# An antibody Fv against the helical face of a DUF2249 protein

The surface in question was a largely helical face of a DUF2249 domain-containing protein from the Terrabacteria group, where nonpolar side chains lay among charged ones. The antibody Fv covering it used CDR-H3, all three VL loops and a little VL framework.

The target sequence was: MSEFTASVDVRKYPPRDKHAVIFDTLGKLKSGEAMELINDHDPKPLYYELSAEHEEKFEWEYLQNGPELWRVSIKRK

The starting Fv was: VH: QVQLVQSGAEVKKPGASVKVSCKAFGYTFTDYIIHWVRQAPGQGLEWVGWIDPDSGETNYAQKFQGRVTMTRDTSISTAYMELSRLRSDDTAVYYCARSSFWLHVPRIWGQGTMVTVSS VL: DIQMTQSPSSVSASVGDRVTIACRASESIIASLNWYQQRPGKAPQLLIYAKWMLRSGVPSRFSGSGSGTDFTLTINSLQPEDFATYYCQQSYDEPFTFGGGTKLEIK

Co-folded model of the target and the binder:
């Protein structure tokens, strides 16, 4: 069973579109809903962005830590 | 408290240069991008460019290429914008604003610096 | 450069009204659209980023919507303090251009 309201595989997007698609998806989440983020490398820079600018809105949890596939749960508080 | 404080108003003649300062308070200066945005009297907002205070890297709107130089002094947490060969249509309020590196959304704004170019 | 076309240029409305302001990008910006409020003599203040993300402290009567190229700012139940000029801005690709502004006058 999926525990995610949305799943974004950022490998499918050109680099410029990645953060726009991520934030479009995050903006759709209601409180308690989560997005799955899938990437081919550690999306740590997004973690820093959310922590620095949006920390009161989202929770971050690594589901899979590579080395080839990274999966993260991002939950709207 | 996070704050950007800009230098005072300037009056310049055409052909001169102006250098506006933007001092950062309450955060690690090198962790965020500084944008410069201007607004002519009674007009809309116009993006001038940004500087990454950590690396010194800049990005300028094409309109200002060759006339604008953005710099910073990390030891005093201060960004600068210098505009040369001033024209009367450069008369505007110049704002600095802070954004994150990734999202580039100007979230925290300075109070603005009025630059008047007149003969 | 991505051009941002904002309409109307001005609107008069009464307290309690619903007001909408439109912003169109010349090419898709996905969700990289921001809304600012500017009161006379003051710096712009961010209201909404990434199309619909309300900044902390912004009243819930403000909302953003849209897709790709066509975006809307909505103010439900207009209040006297909402008298200001509103700007959209894209933060998708440099130069990060602004719309021309919409002046909201309370009648």
């Amino acid at each position: 069973m999926s525990e995610f309201t949305a799943s974004v595989d950022v490998r499918k997007y050109p680099p410029r579109d990645k953060h726009a698609v991520i934030f479009d998806t995050l903006g759709k989440l209601k409180s308690g809903e989560a997005m799955e983020l899938i990437n081919d490398h550690d999306p740590k820079p997004l973690y820093y962005e959310l922590s620095a600018e949006h920390e009161e809105k989202f929770e971050w949890e690594y589901l899979q830590n590579g080395p080839e596939l990274w999966r993260v749960s991002i939950k709207r508080k | 408290q996070v704050q950007l404080v800009q230098s005072g108003a300037e009056v310049k003649k055409p052909g001169a240069s102006v250098k506006v300062s933007c001092k950062a308070f309450g955060y690690t200066f090198t962790d965020y991008i500084i944008h410069w945005v201007r607004q002519a009297p009674g007009q809309g907002l116009e993006w001038v460019g940004w500087i990454d205070p950590d690396s010194g890297e800049t990005n300028y709107a094409q309109k200002f290429q060759g006339r604008v130089t953005m710099t910073r002094d990390t030891s005093i947490s201060t960004a600068y914008m210098e505009l040369s060969r001033l024209r009367s249509d450069d008369t505007a309020v110049y704002y600095c604003a802070r954004s994150s590196f990734w999202l580039h959304v100007p979230r925290i704004w300075g109070q603005g610096t009025m630059v008047t170019v007149s003969s | 450069d991505i051009q941002m076309t904002q309409s109307p240029s001005s609107v008069s409305a009464s307290v309690g009204d619903r007001v909408t302001i439109a912003c169109r990008a010349s090419e898709s910006i996905i969700a990289s659209l921001n809304w600012y409020q500017q009161r006379p003599g003051k710096a712009p203040q961010l209201l909404i980023y990434a199309k619909w993300m309300l900044r902390s402290g912004v009243p819930s009567r403000f909302s953003g919507s849209g897709s790709g190229t066509d975006f809307t700012l909505t103010i439900n139940s207009l209040q006297p303090e909402d008298f200001a000029t509103y700007y959209c801005q894209q933060s998708y690709d440099e130069p990060f251009t602004f719309g021309g502004g919409t002046k909201l006058e309370i009648k």

Every structure and outcome here was computed, with predicted interfaces standing in for experiments. Numbering ran sequentially along each chain, not by an antibody scheme. Binder residues carry VH or VL, and unprefixed residues belong to the target.

## CDR-H3 and the acidic patch

We began with VH R107->K in CDR-H3, which outperformed the starting design in silico. Lysine kept the positive charge and the salt bridge to E53, while VH F101 gained contact with P45 and VH L103 with H19. The slimmer charged group may have let the loop settle differently. This variant became the current lead.

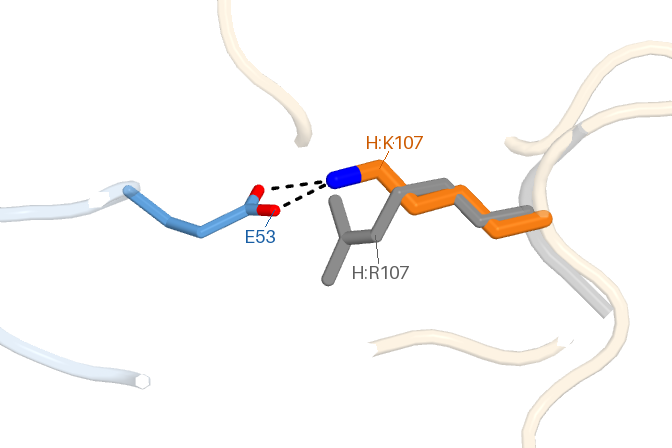
VH R107->K beside E53, with the old binder laid onto the new pose, the old side chain gray, the new one orange and the target blue. These views use one predicted model apiece and draw its polar contacts as dashes; the text counts only contacts that most of the models share.

## CDR-L1 and CDR-L2

In CDR-L1, the pair VL I30->L and VL S32->R underperformed the current lead by a wide margin in silico. The isoleucine had rested against D17, A20, V21 and D24, while the serine only grazed A20. The variant could not be placed reliably, so no new contacts explained the loss.

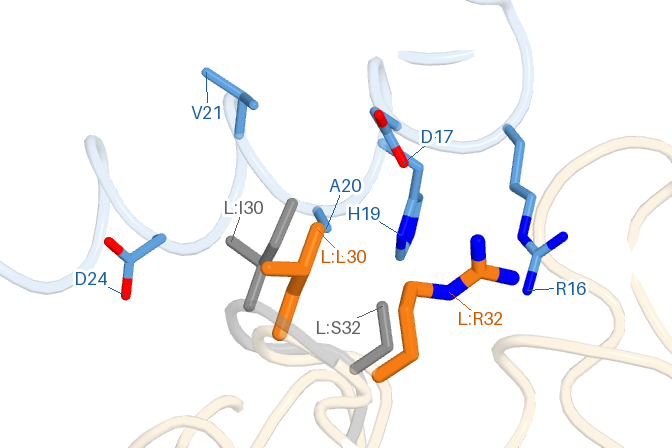
VL I30->L and VL S32->R near D17, A20, V21 and D24.

Combining VL S32->N with VL W52->Q also underperformed heavily. Asparagine, like serine, just brushed A20. In CDR-L2, however, tryptophan had covered L26, G27 and F58 and hydrogen-bonded to the F23 backbone, whereas glutamine kept only G27. Losing that broad ring was the likelier cause, although the replacements were not separated and VL I30 also lost V21.

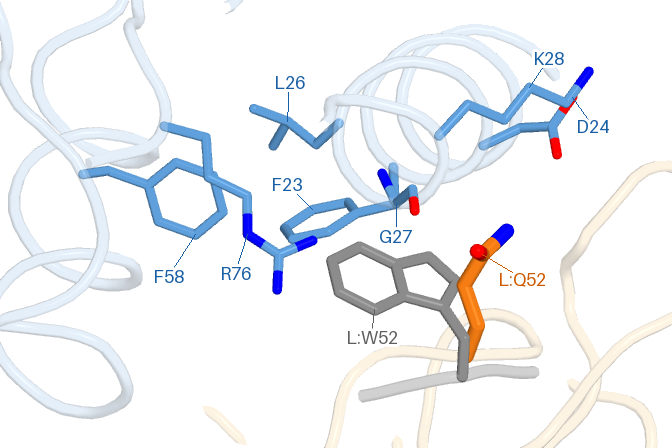
VL W52->Q among F23, L26, G27 and F58.

With VL M53->L and VL R55->H, both in CDR-L2, the Fv outperformed the current lead in silico. Leucine lay against F23 and H54 as methionine had, and histidine hydrogen-bonded to E53 where arginine had lacked a steady partner. The backbones of VH F101 and VH W102 also gained hydrogen bonds to E49. The added bonds may have helped, but credit belonged to the pair, and both were kept.

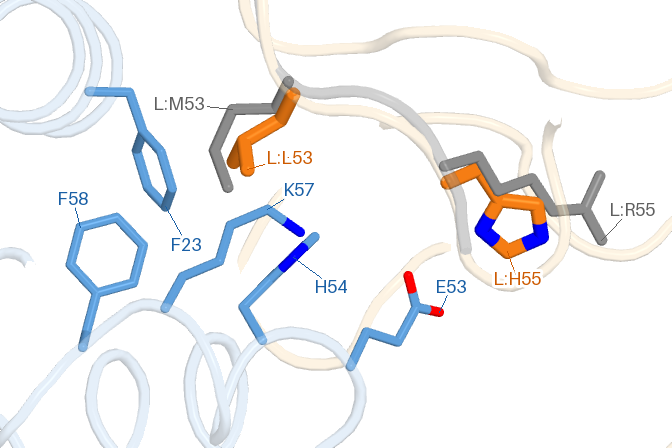
VL M53->L and VL R55->H facing F23, E53 and H54.

Back in CDR-L1, VL A31->L with VL S32->F sharply underperformed. Alanine had sat against D24, and serine at the edge of A20. No dependable pose emerged; perhaps two bulky side chains could not fit so near the helix.

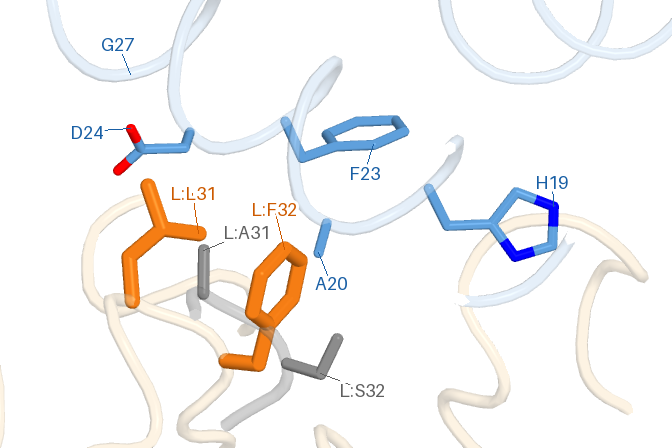
VL A31->L and VL S32->F near H19, A20, F23 and D24.

## Around H19 and A20

The next variant joined VH W102->Q to VL I29->L and outperformed the current lead in silico. The CDR-H3 tryptophan had touched H19, I22, F23, P45, L46 and E49, with hydrogen bonds to H19 and, through its backbone, E49. Glutamine merely rested against H19 and P45, and VL position 29 scarcely reached A20 before or after. VH K107 gained packing against E53, but VH F101 lost Y48 and its bond to E49. These mostly shrinking contacts did not explain the gain. Both replacements were carried forward.

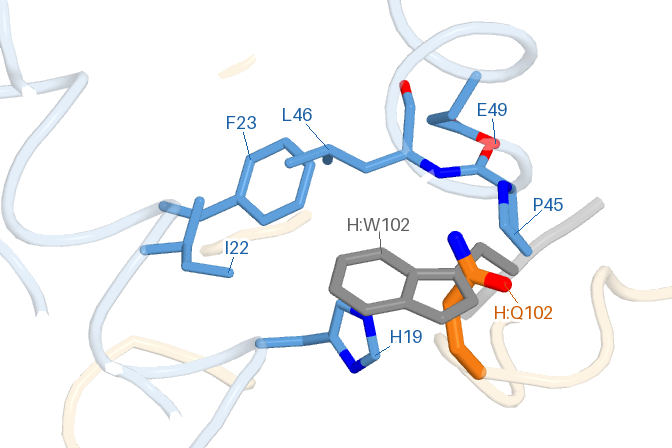
VH W102->Q beside H19, I22, F23, P45, L46 and E49.

On its own, VL I30->N underperformed greatly in silico. Isoleucine had spanned D17, A20, V21 and D24, and asparagine retained only A20. This stretch of helix, despite its acids, apparently offered a surface better suited to a branched hydrocarbon than to a small amide.

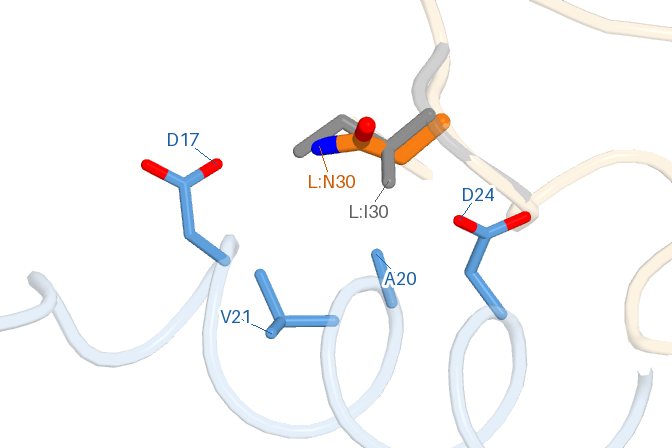
VL I30->N against D17, A20, V21 and D24.

## The surface around F23 and E49

A variant carrying VL L53->S and VL L54->F markedly underperformed the current lead. The first leucine had leaned on F23 and H54, while the second only skimmed H54 and K57. Serine would offer F23 little nonpolar surface, but with paired replacements and no trustworthy pose, that explanation remained an inference.

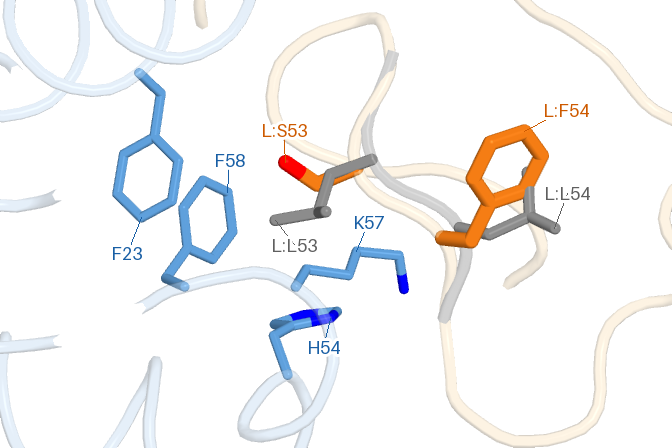
VL L53->S and VL L54->F, laid onto the earlier design's pose, near F23, H54 and K57.

Next came VL Y49->R in the framework and VL S56->G in CDR-L2, which together underperformed severely in silico. Tyrosine had hydrogen-bonded to E49, E53 and H54 while lying against E49 and H54. Arginine formed salt bridges to both glutamates but lost H54, and glycine gave up a faint touch on E53. Meanwhile VH Q102 lost P45, VH L103 lost F23, and VH K107 lost a salt bridge to E49. The new charge pairs seemingly could not repay the missing ring and the disturbance to CDR-H3.

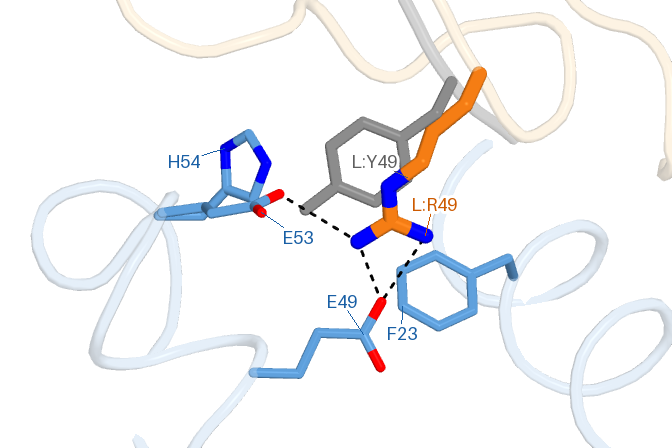
VL Y49->R with F23, E49, E53 and H54.

In CDR-H3, VH Q102->W plus VH L103->F underperformed the current lead. Tryptophan recovered its H19 hydrogen bond and much of its old footprint. Phenylalanine kept leucine's contacts with F23 and E49 but not H19, and VH K107 lost its packing against E53. Again the tryptophan's wider reach accompanied the poorer prediction, though again another replacement came with it.

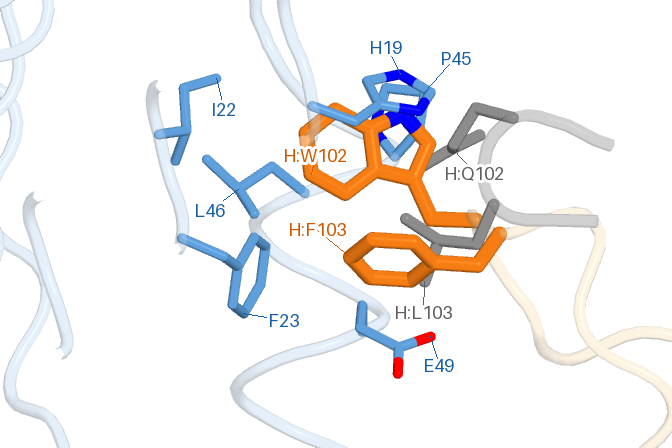
VH Q102->W and VH L103->F near H19, F23, P45 and E49, with the old binder laid onto the new pose.

## The VL loops at D24 and H54

The single replacement VL A31->K underperformed by a large margin in silico. Alanine had nestled against D24, so a lysine might have been expected to find a salt bridge, yet no reliable pose resulted. Perhaps space mattered more than charge here, especially as VL K51 already paired with D24.

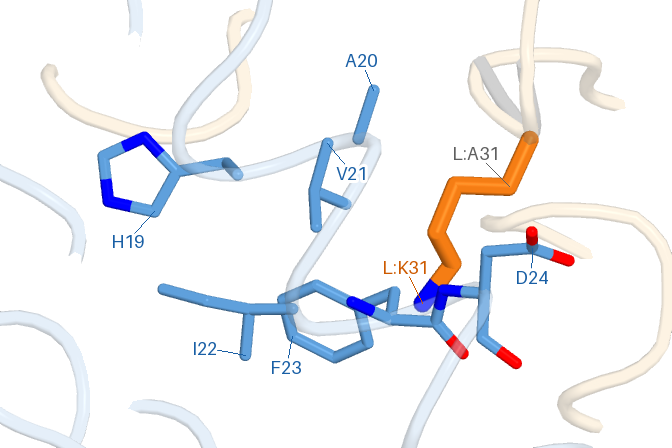
VL A31->K, laid onto the earlier design's pose, near A20, F23 and D24.

Pairing VL A31->P with VL L53->I likewise underperformed badly. Alanine had met D24, and leucine F23 and H54, but the variant's placement was too uncertain to read. Proline restricts the backbone and isoleucine branches closer to it than leucine does, so either could have spoiled the fit.

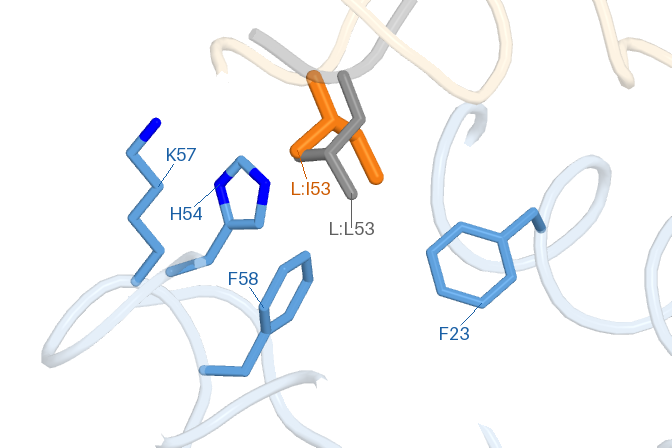
VL L53->I beside F23, H54, K57 and F58.

VL L53->M and VL H55->R restored the original CDR-L2, and this variant underperformed in silico. Methionine kept F23 and H54 and added F58, arginine found no steady partner, and VH K107 lost its E49 salt bridge and E53 packing. The result agreed with the earlier preference for leucine and histidine together. However, histidine only grazed E53 in the current lead, so its former hydrogen bond was unlikely to be the whole explanation.

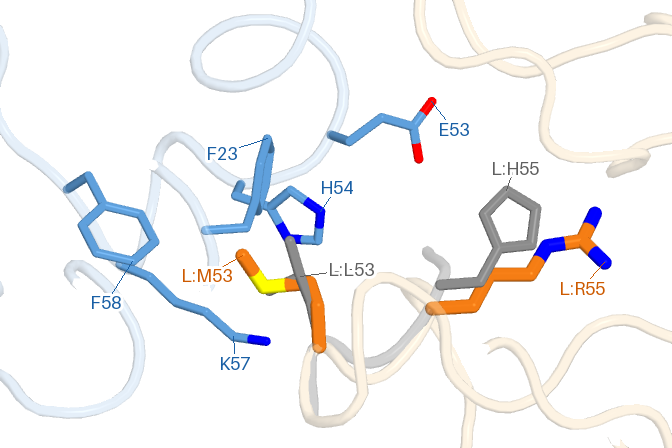
VL L53->M and VL H55->R facing F23, E53, H54 and F58.

Alone, VL L53->N strongly underperformed the current lead. Leucine's contacts with F23 and H54 gave way to an unresolved pose. Like the serine variant, but without a second replacement to confuse matters, this suggested that the site favored a nonpolar side chain against those rings.

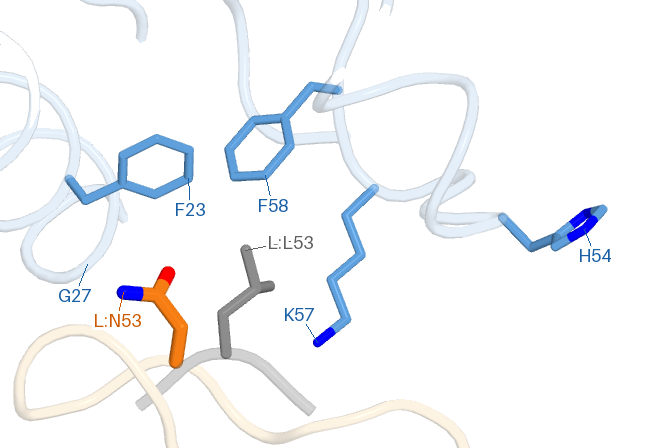
VL L53->N near F23, G27, H54 and F58.

With VL I30->H and VL S32->M, the Fv underperformed steeply in silico. Histidine kept only A20 from isoleucine's footprint, just as asparagine had. Methionine reached H19 and A20, and CDR-H3 gained hydrogen bonds to H19 and E49 while losing some packing on E49 and E53. The additions probably failed to offset the missing isoleucine.

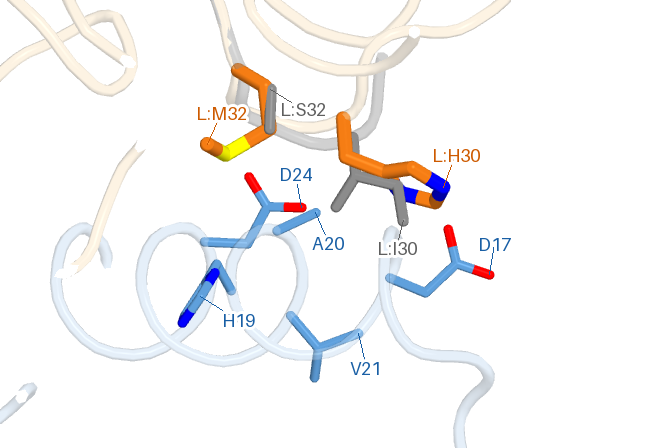
VL I30->H and VL S32->M along D17, H19, A20, V21 and D24.

## The whole interface

The best design carried VH R107->K, VH W102->Q, VL I29->L, VL M53->L and VL R55->H. It far outperformed the starting Fv in silico, although its interface was predicted with only moderate confidence.

Its sequence was: VH: QVQLVQSGAEVKKPGASVKVSCKAFGYTFTDYIIHWVRQAPGQGLEWVGWIDPDSGETNYAQKFQGRVTMTRDTSISTAYMELSRLRSDDTAVYYCARSSFQLHVPKIWGQGTMVTVSS VL: DIQMTQSPSSVSASVGDRVTIACRASESLIASLNWYQQRPGKAPQLLIYAKWLLHSGVPSRFSGSGSGTDFTLTINSLQPEDFATYYCQQSYDEPFTFGGGTKLEIK

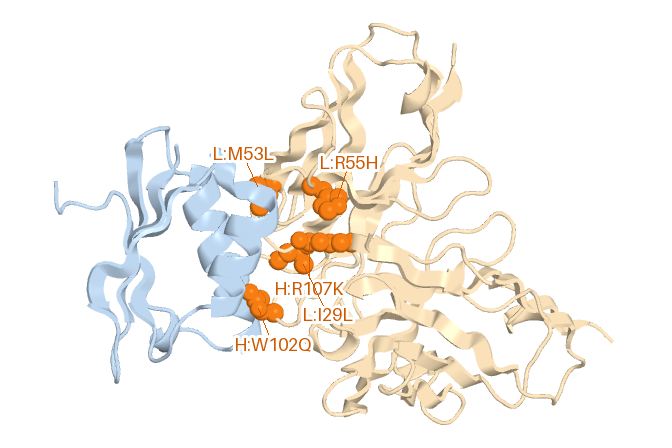
The final complex, with the target pale blue, the binder pale orange and side chains that differ from the start as orange spheres.

So what did this target want? The predictions favored a nonpolar, branched isoleucine at VL 30, a small alanine at VL 31 and a leucine at VL 53, the positions where single replacements cost the most. Paired replacements also pointed to aromatics that could both pack and hydrogen-bond: VL Y49 beside E49, E53 and H54, and VL W52 over L26, G27 and F58.

In CDR-H3, they favored lysine at VH 107 against E49 and E53, and VH Q102 with VH L103 over a pair of aromatics. Salt bridges from VL K51 to D24 and VL D93 to R16, along with VL Y92 against R16 and D17, rounded out the modelled interface but were never varied.

The changes to avoid, on these predictions, were polar side chains at VL 30 or VL 53, added bulk at VL 31, and probably the loss of either ring at VL 49 or VL 52. Enlarging VL S32 never accompanied a gain, though it was never tested alone. Above all, extra contacts or an opposite charge did not ensure a better predicted interface.